# Editing an antibody Fv against a DUF3168 domain-containing protein

Target, a DUF3168 domain-containing protein from Microbacteriaceae: MSDDISFNGNTPRQVLTTALEEAFPEWLVISSERAPDTLDRPALVIKQRTIDPLPSAPLSHFTVGFFVTVVDDSTDWDQAEDDLDTNVLLVWAALMETKNVNPSKAEKTTFNDNAYLAYDITTDLTVRKG

Starting Fv: VH: EVQLLESGPGLVKPSQTLSLTCTVSGGSVSDSRSLWSWIRQHPGKGLEWIGYIYRNILTKYNPSLKSRVAMSVDTSKNQFSLTLSSVTAADTAVYYCARAGISDYTFEIWGQGTLVTVSS VL: DIQMTQSPSSLSASVGDRVTIACRASQSIKRRLNWYQQKPGKAPKLLIYAASNLQSGVPSRFSGSGSGTDFTLTISSVRPEDFATYFCQQRYFSSWTFGQGTKVDIK

In silico complex, binder last:
Amino acid sequence: MSDDISFNGNTPRQVLTTALEEAFPEWLVISSERAPDTLDRPALVIKQRTIDPLPSAPLSHFTVGFFVTVVDDSTDWDQAEDDLDTNVLLVWAALMETKNVNPSKAEKTTFNDNAYLAYDITTDLTVRKG
Amino acid sequence: EVQLLESGPGLVKPSQTLSLTCTVSGGSVSDSRSLWSWIRQHPGKGLEWIGYIYRNILTKYNPSLKSRVAMSVDTSKNQFSLTLSSVTAADTAVYYCARAGISDYTFEIWGQGTLVTVSS
Amino acid sequence: DIQMTQSPSSLSASVGDRVTIACRASQSIKRRLNWYQQKPGKAPKLLIYAASNLQSGVPSRFSGSGSGTDFTLTISSVRPEDFATYFCQQRYFSSWTFGQGTKVDIK
């Protein structure tokens, strides 16, 4: 039986934030939907979206849904797109290394009113009830 | 502590394929936070990044070399490798393997380098 | 590609001198610049990352400054072990490039 995550001291958002800060120590990790107007480095924006019962164990577990938005800070979009295509895969791999974290889809988007190119990674965390 | 050691032939004839291997010790070539890189230094000149490989998933190559470069990982031997096809005398250099972090693109750990001479 | 140009290409200094090396990028790289030291027959060694952050184990006489296109490595008081070649490297885009190097010799 694998160990389930218990959040008796940390929220699901805090667990995800810590994991991404450890993997990308020089990027800006933002654990809320508010961000600076301008960026001086790549950013990972963590947005909690949903909480649902885990279908396979609904009485004992939740699925907490997030977007992990990978933002490139360059406004030269040709160069930003090339780097972002690489960076989204690195973030995906880091998420896969985090226990009970399951990325499922990455979609292109923009960030801060079309200022920056980005990807939204749909990410679920499995969390054991208390 | 991660350590890197290059191996391969020191002499290669023009038009042949250069093959180099970097052995990783004190860490894993499958490490999720490492970009395993090749960098070369031409005689009396500066450094040129060749490319990196991330685990067995992702490669990125210097555009000037992309058509001739391939990289691979051998997890059973804890090694990553470089091939450079159709070499000329311009490919004579000291070849370093190095590790960069996935977020910082900073080469913190280098091998000691191996000289490859391309000569008839 | 972002081209990195260092100046001077070489210089001579006496022990105790203040040494300043410049690196210029062909376009803004914000603060995404690293400095390396290379001694003859050895691999490069990281000194400074992100323009101004000193790598662990590097003496405090080394410092970096700058942003955008213009960057400086400074050795406040040169010691005998500092005679080496110094390279800058941009880390802004994944097509990473290095400056051509600056050789610091003993006078």

Residues are numbered sequentially along each chain. HC and LC mark the antibody's heavy and light chains, and residues without either label belong to the target.

The site combined a helical surface, including Asp83, Thr86, Leu90, Ala93 and Glu97, with loops bearing Phe24, Glu26, Asp40, Asp73 and Ser74. All structures and binding effects described here are computed estimates that only experiments could confirm. Each round was compared with the parent sequence, the best design up to that point.

## Round 1: HC Y54K/Y105F

HC Y54K/Y105F gave a large predicted loss, and the complex could not be modelled reliably. In the parent, HC Tyr54 of CDR-H2 lay against Leu90 and Ala93, while HC Tyr105 of CDR-H3 hydrogen-bonded to Asn87. Lysine would bring charge to a nonpolar patch and phenylalanine lacks the bonding hydroxyl, so either edit could have been responsible.

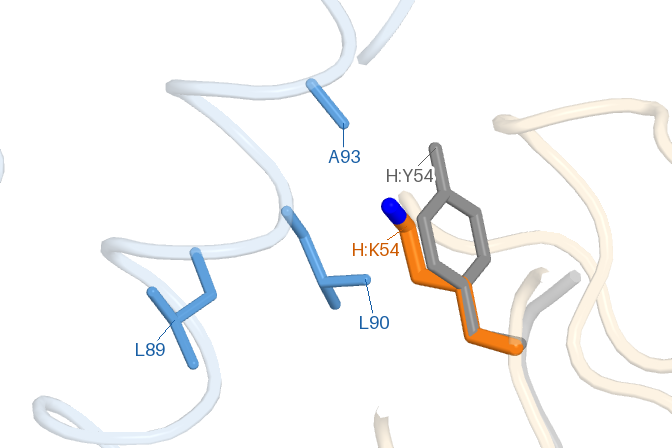
HC Y54K laid onto the parent's pose near Leu89, Leu90 and Ala93, with the old side chain gray, the new one orange and target residues blue. In every panel, a dashed line is a polar contact in that particular model; a bond that most other predictions lack is treated as absent in the text.

## Round 2: LC Y49N

The framework edit LC Y49N produced a clear predicted gain and was carried forward. The tyrosine had rested against Glu26, whereas the shorter asparagine only grazed it. Removing a bulky ring may have given the carboxylate more room or better access to water, although no new bond from the asparagine explained the gain.

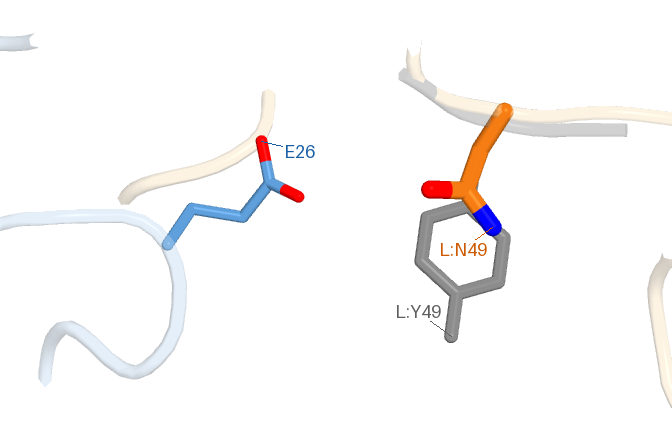
LC Y49N beside Glu26.

## Round 3: HC R33W/S103D

A large predicted loss followed HC R33W/S103D, leaving no dependable model of the complex. HC Arg33 of CDR-H1 had touched Glu22 and Ala23. HC Ser103 of CDR-H3 had fitted against Phe24 and Trp27, its backbone hydrogen-bonding to the latter. Aspartate might be repelled by nearby Glu26, and tryptophan removed a positive charge near acidic residues, but the effects were not separated.

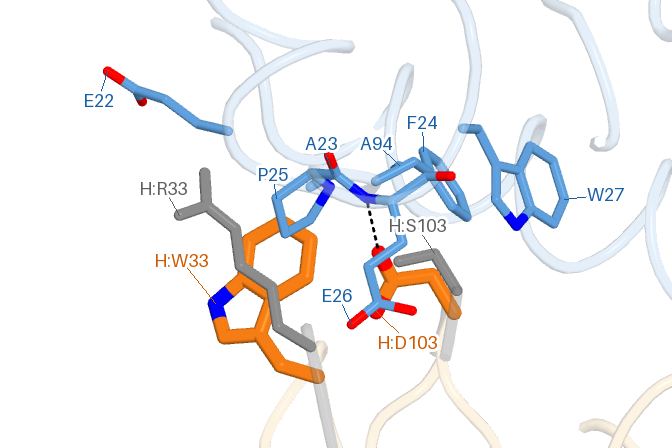
HC R33W/S103D with the target stretch from Glu22 to Trp27.

## Round 4: HC I102V/D104N

HC I102V/D104N left predicted binding essentially unchanged, and the parent sequence was kept. In CDR-H3, valine preserved the isoleucine's contact with Phe24 and also met Leu90. Asparagine lay against Glu26 as the aspartate had. Removing a negative charge beside a glutamate might seem helpful, but in this pairing it brought no net benefit.

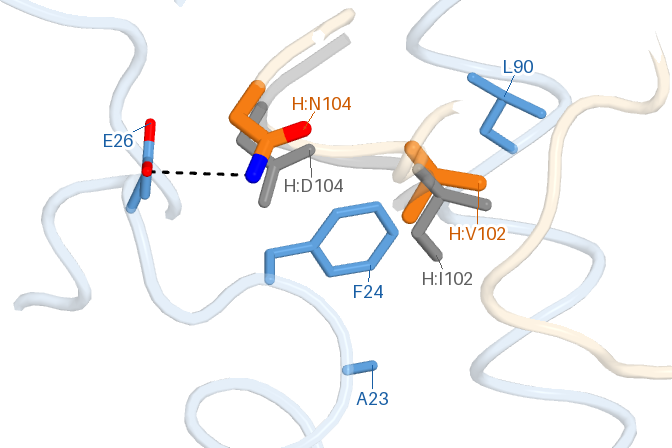
HC I102V/D104N near Phe24, Glu26 and Leu90.

## Round 5: HC D31S/Y54F

HC D31S/Y54F was also neutral in the prediction and was not adopted. Neither residue at HC position 31, in CDR-H1, engaged the target consistently. HC Phe54 covered Leu90 and Ala93 just as tyrosine had, suggesting that the ring mattered more than its hydroxyl. Elsewhere, LC Tyr92 lost its hold on Ser74.

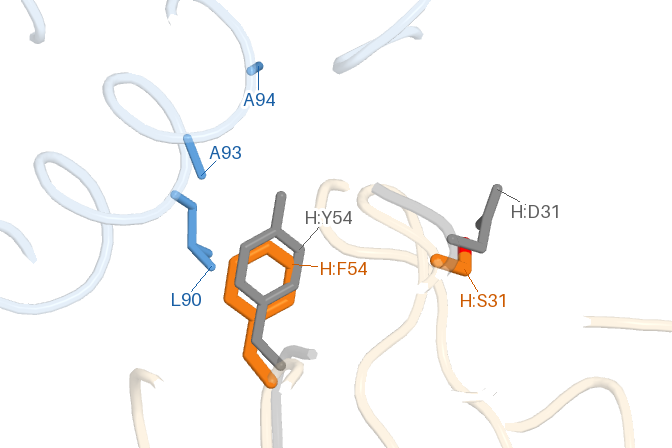
HC D31S/Y54F with Leu90, Ala93 and Ala94.

## Round 6: HC R33S

HC R33S resulted in a clear predicted loss. Serine made no lasting contact where arginine had reached Glu22 and Ala23, probably because it was too short. New contacts from HC Leu58 to Leu89 and from HC Lys60 to Thr86 did not compensate.

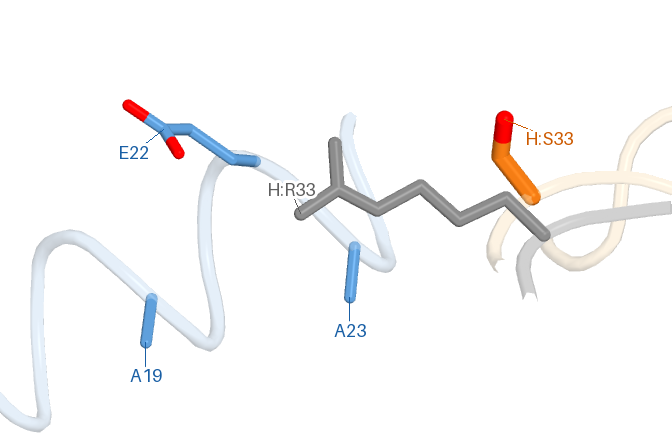
HC R33S near Ala19, Glu22 and Ala23.

## Round 7: HC K60F

With HC K60F, the predicted loss was large and the binding position became uncertain. This CDR-H2 lysine had only skirted Asp82, Asp83 and Thr86, so direct contacts explained little. Its charge may have complemented the acidic patch at a distance, which a neutral ring could not do.

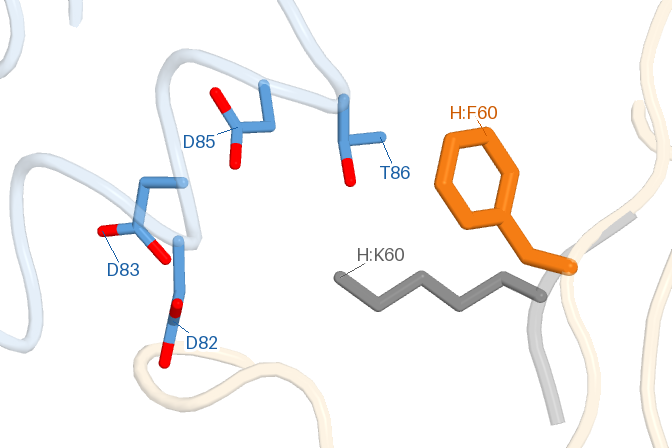
HC K60F near Asp82, Asp83, Asp85 and Thr86.

## Round 8: HC R55Q/L58F

HC R55Q/L58F delivered a large predicted gain and joined LC Y49N in the parent sequence. In CDR-H2, HC Leu58 had touched Leu90, whereas the broader phenylalanine spanned Thr86, Leu89 and Leu90. HC Gln55 gave up the arginine's salt bridge to Glu97 and found no stable partner.

In the new model, HC Arg33 paired with Glu97 instead, and HC Lys60 formed salt bridges with Asp82 and Asp83. HC Ser103 traded its packing against Trp27 for Pro25, and LC Phe93 reached Asp76. Better coverage of the nonpolar helical surface was a plausible cause of the gain, but neither edit was tested alone.

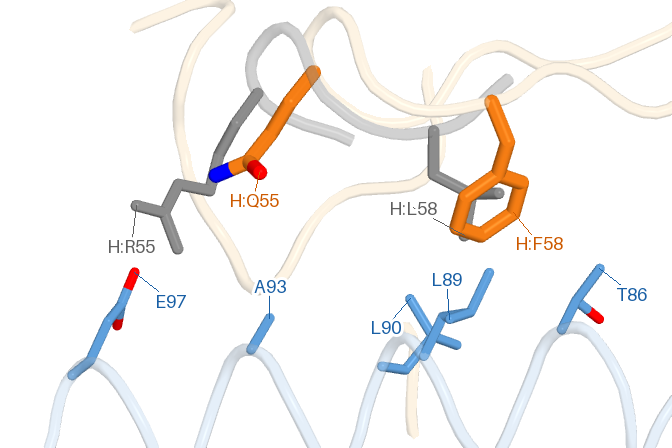
HC R55Q/L58F along Thr86, Leu89, Leu90, Ala93 and Glu97.

## Round 9: HC R33I

HC R33I caused a large predicted loss. Isoleucine retained neither the salt bridge to Glu97 nor the contact with Ala23, and HC Ser103 slipped from Pro25. Together with the serine result, this suggested a need for arginine's reach and charge, perhaps more so once HC Arg55 was gone.

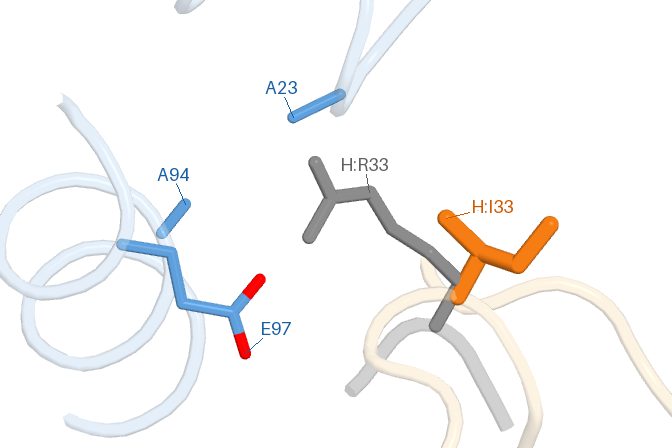
HC R33I near Ala23, Ala94 and Glu97.

## Round 10: LC S94K

Predicted binding held steady with LC S94K, which was not retained. This CDR-L3 lysine kept the backbone hydrogen bond to Asp83, lost the serine's side-chain bond to it, and added bonds to Thr86 and Asn87. Meanwhile, HC Ser103 shifted from Pro25 and the Glu26 backbone toward Trp27. The exchanges appeared to cancel out.

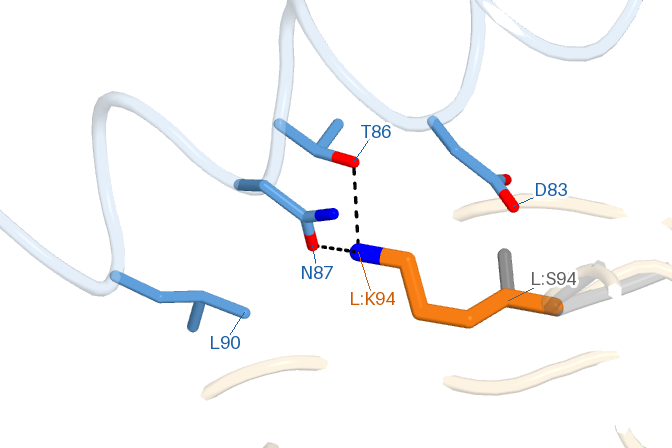
LC S94K beside Asp83, Thr86 and Asn87.

## Round 11: HC L35D

The edit HC L35D led to a large predicted loss, with no trustworthy placement of the antibody. This CDR-H1 leucine had made only marginal contact with Leu90. Aspartate may have been unfavorable so near a hydrophobic surface, or may have disturbed the packing that supports the antibody's loops.

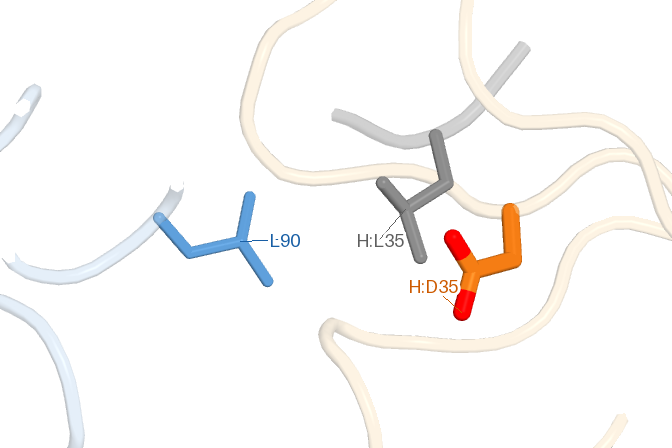
HC L35D near Leu90.

## Round 12: HC Y54L/S103A

For HC Y54L/S103A, the outcome was a large predicted loss and an unresolved binding mode. Leucine removed the flat ring over Leu90 and Ala93. Alanine removed the hydroxyl that had bonded to the Glu26 backbone, at a position also touching Phe24 and Pro25. Either could have mattered, although the result fitted the idea that HC position 54 needed an aromatic ring.

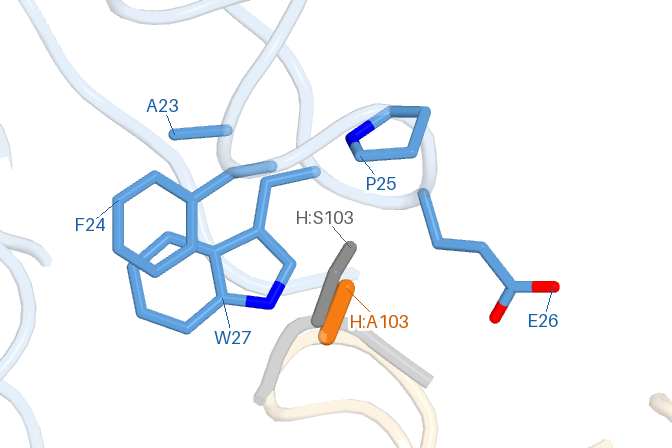
HC S103A laid onto the parent's pose beside Phe24, Pro25, Glu26 and Trp27.

## Round 13: LC Y92N

LC Y92N incurred a large predicted loss. The CDR-L3 tyrosine had both leaned on Ser74 and hydrogen-bonded to it, while asparagine, though polar, apparently could not reach. HC Lys60 also lost its salt bridge to Asp83, and HC Ser103 lost Pro25 and the Glu26 backbone, suggesting that the tyrosine helped seat the whole Fv.

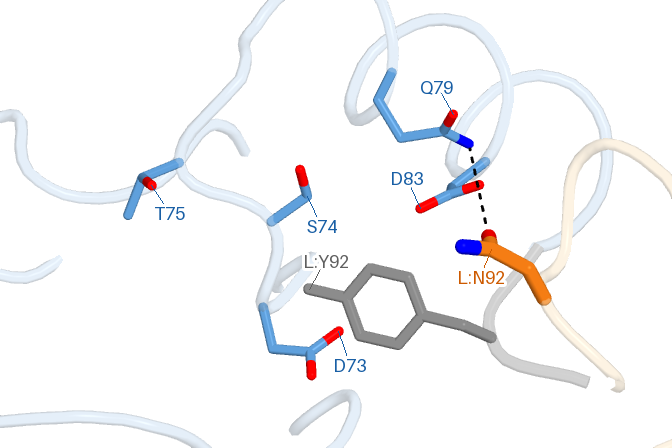
LC Y92N near Asp73, Ser74 and Thr75.

## Round 14: HC S32R/R33L

The CDR-H1 pair HC S32R/R33L came out as a large predicted loss. HC Leu33 still touched Ala23 but could not bridge to Glu97. HC Arg32 lay against Glu97 without forming a salt bridge or keeping the serine's hydrogen bond. Hydrogen bonds from HC Ser103 to Glu26 and from LC Tyr92 to Ser74 also disappeared. Moving the charge by one position thus did not reproduce its role.

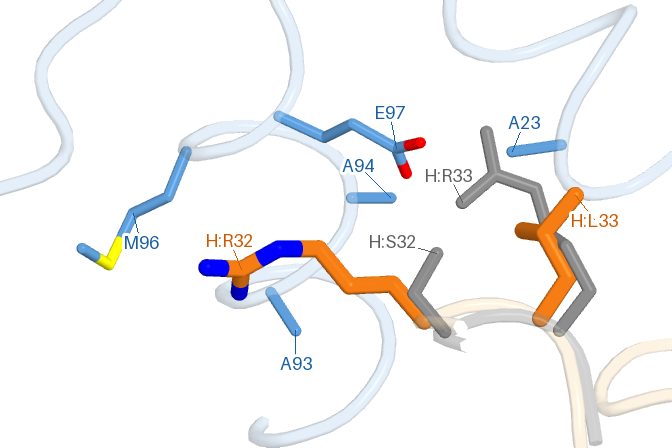
HC S32R/R33L near Ala23, Ala93 and Glu97.

## Round 15: HC K60N

A large predicted loss accompanied HC K60N, and the model no longer settled on a credible arrangement. The shorter, neutral asparagine could not replace the lysine's salt bridges to Asp82 and Asp83. Because polar and aromatic replacements had both fared poorly, positive charge was the likely requirement.

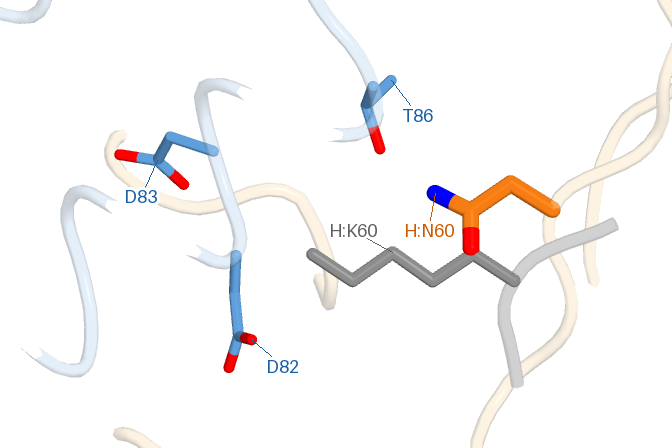
HC K60N near Asp82, Asp83 and Thr86.

## Round 16: HC Y105V

HC Y105V registered a clear predicted loss. Valine, short and nonpolar, lost the hydrogen bond to Asn87 and made no consistent contact of its own. HC Lys60 parted from Asp83, and HC Ser103 from Pro25 and Glu26. Added packing by HC Ser103 on Trp27 and LC Arg32 on Pro42 did not offset this.

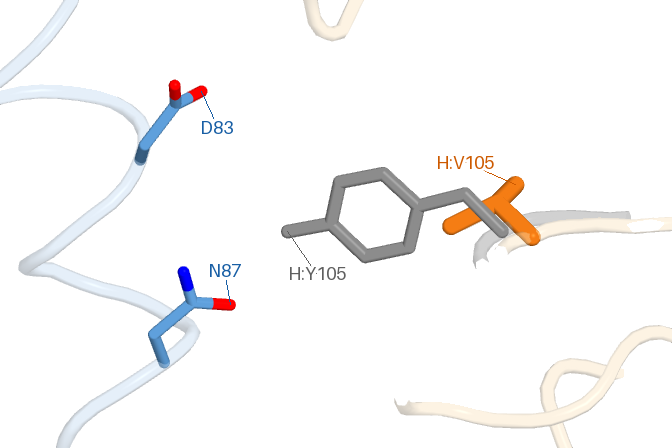
HC Y105V near Asp83 and Asn87.

## The resulting design

The best design was that of round 8, carrying LC Y49N and HC R55Q/L58F. It showed a large predicted gain over the starting Fv, and its interface was modelled with confidence.

Final Fv: VH: EVQLLESGPGLVKPSQTLSLTCTVSGGSVSDSRSLWSWIRQHPGKGLEWIGYIYQNIFTKYNPSLKSRVAMSVDTSKNQFSLTLSSVTAADTAVYYCARAGISDYTFEIWGQGTLVTVSS VL: DIQMTQSPSSLSASVGDRVTIACRASQSIKRRLNWYQQKPGKAPKLLINAASNLQSGVPSRFSGSGSGTDFTLTISSVRPEDFATYFCQQRYFSSWTFGQGTKVDIK

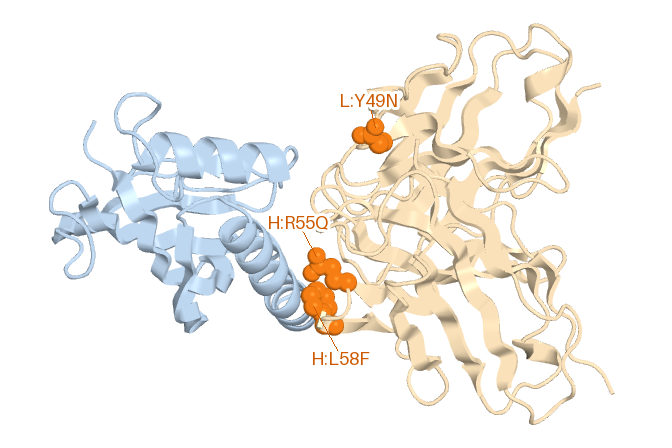
The final complex, with the target pale blue, the binder pale orange and side chains that differ from the start as orange spheres.

## What the predictions favored for this target

The predictions favored aromatic cover of the Leu89, Leu90 and Ala93 patch, with positive charges at its acidic flanks. Tyrosine or phenylalanine suited HC position 54, and HC Phe58 was favored in combination with HC Gln55. HC Arg33 served Glu97, and HC Lys60 served Asp82 and Asp83. Every design replacing either basic residue lost predicted binding.

Tyrosines were preferred at LC position 92 and HC position 105, where they reached Ser74 and Asn87. Small, polar HC Ser103 fitted the loop from Phe24 to Trp27, though it was only changed in paired edits. Near Glu26, asparagine was preferred to tyrosine at LC position 49. LC Lys30, Arg32 and Arg91 formed salt bridges to Asp73 or Glu26, but their importance went untested.

Conservative edits at HC positions 102 and 104 were tolerated together, as was lysine at LC position 94. The predictions argued against neutralizing HC Arg33 or Lys60, shortening the hydrogen-bonding tyrosines, or placing an acid at HC position 35, even though the leucine there scarcely met the target.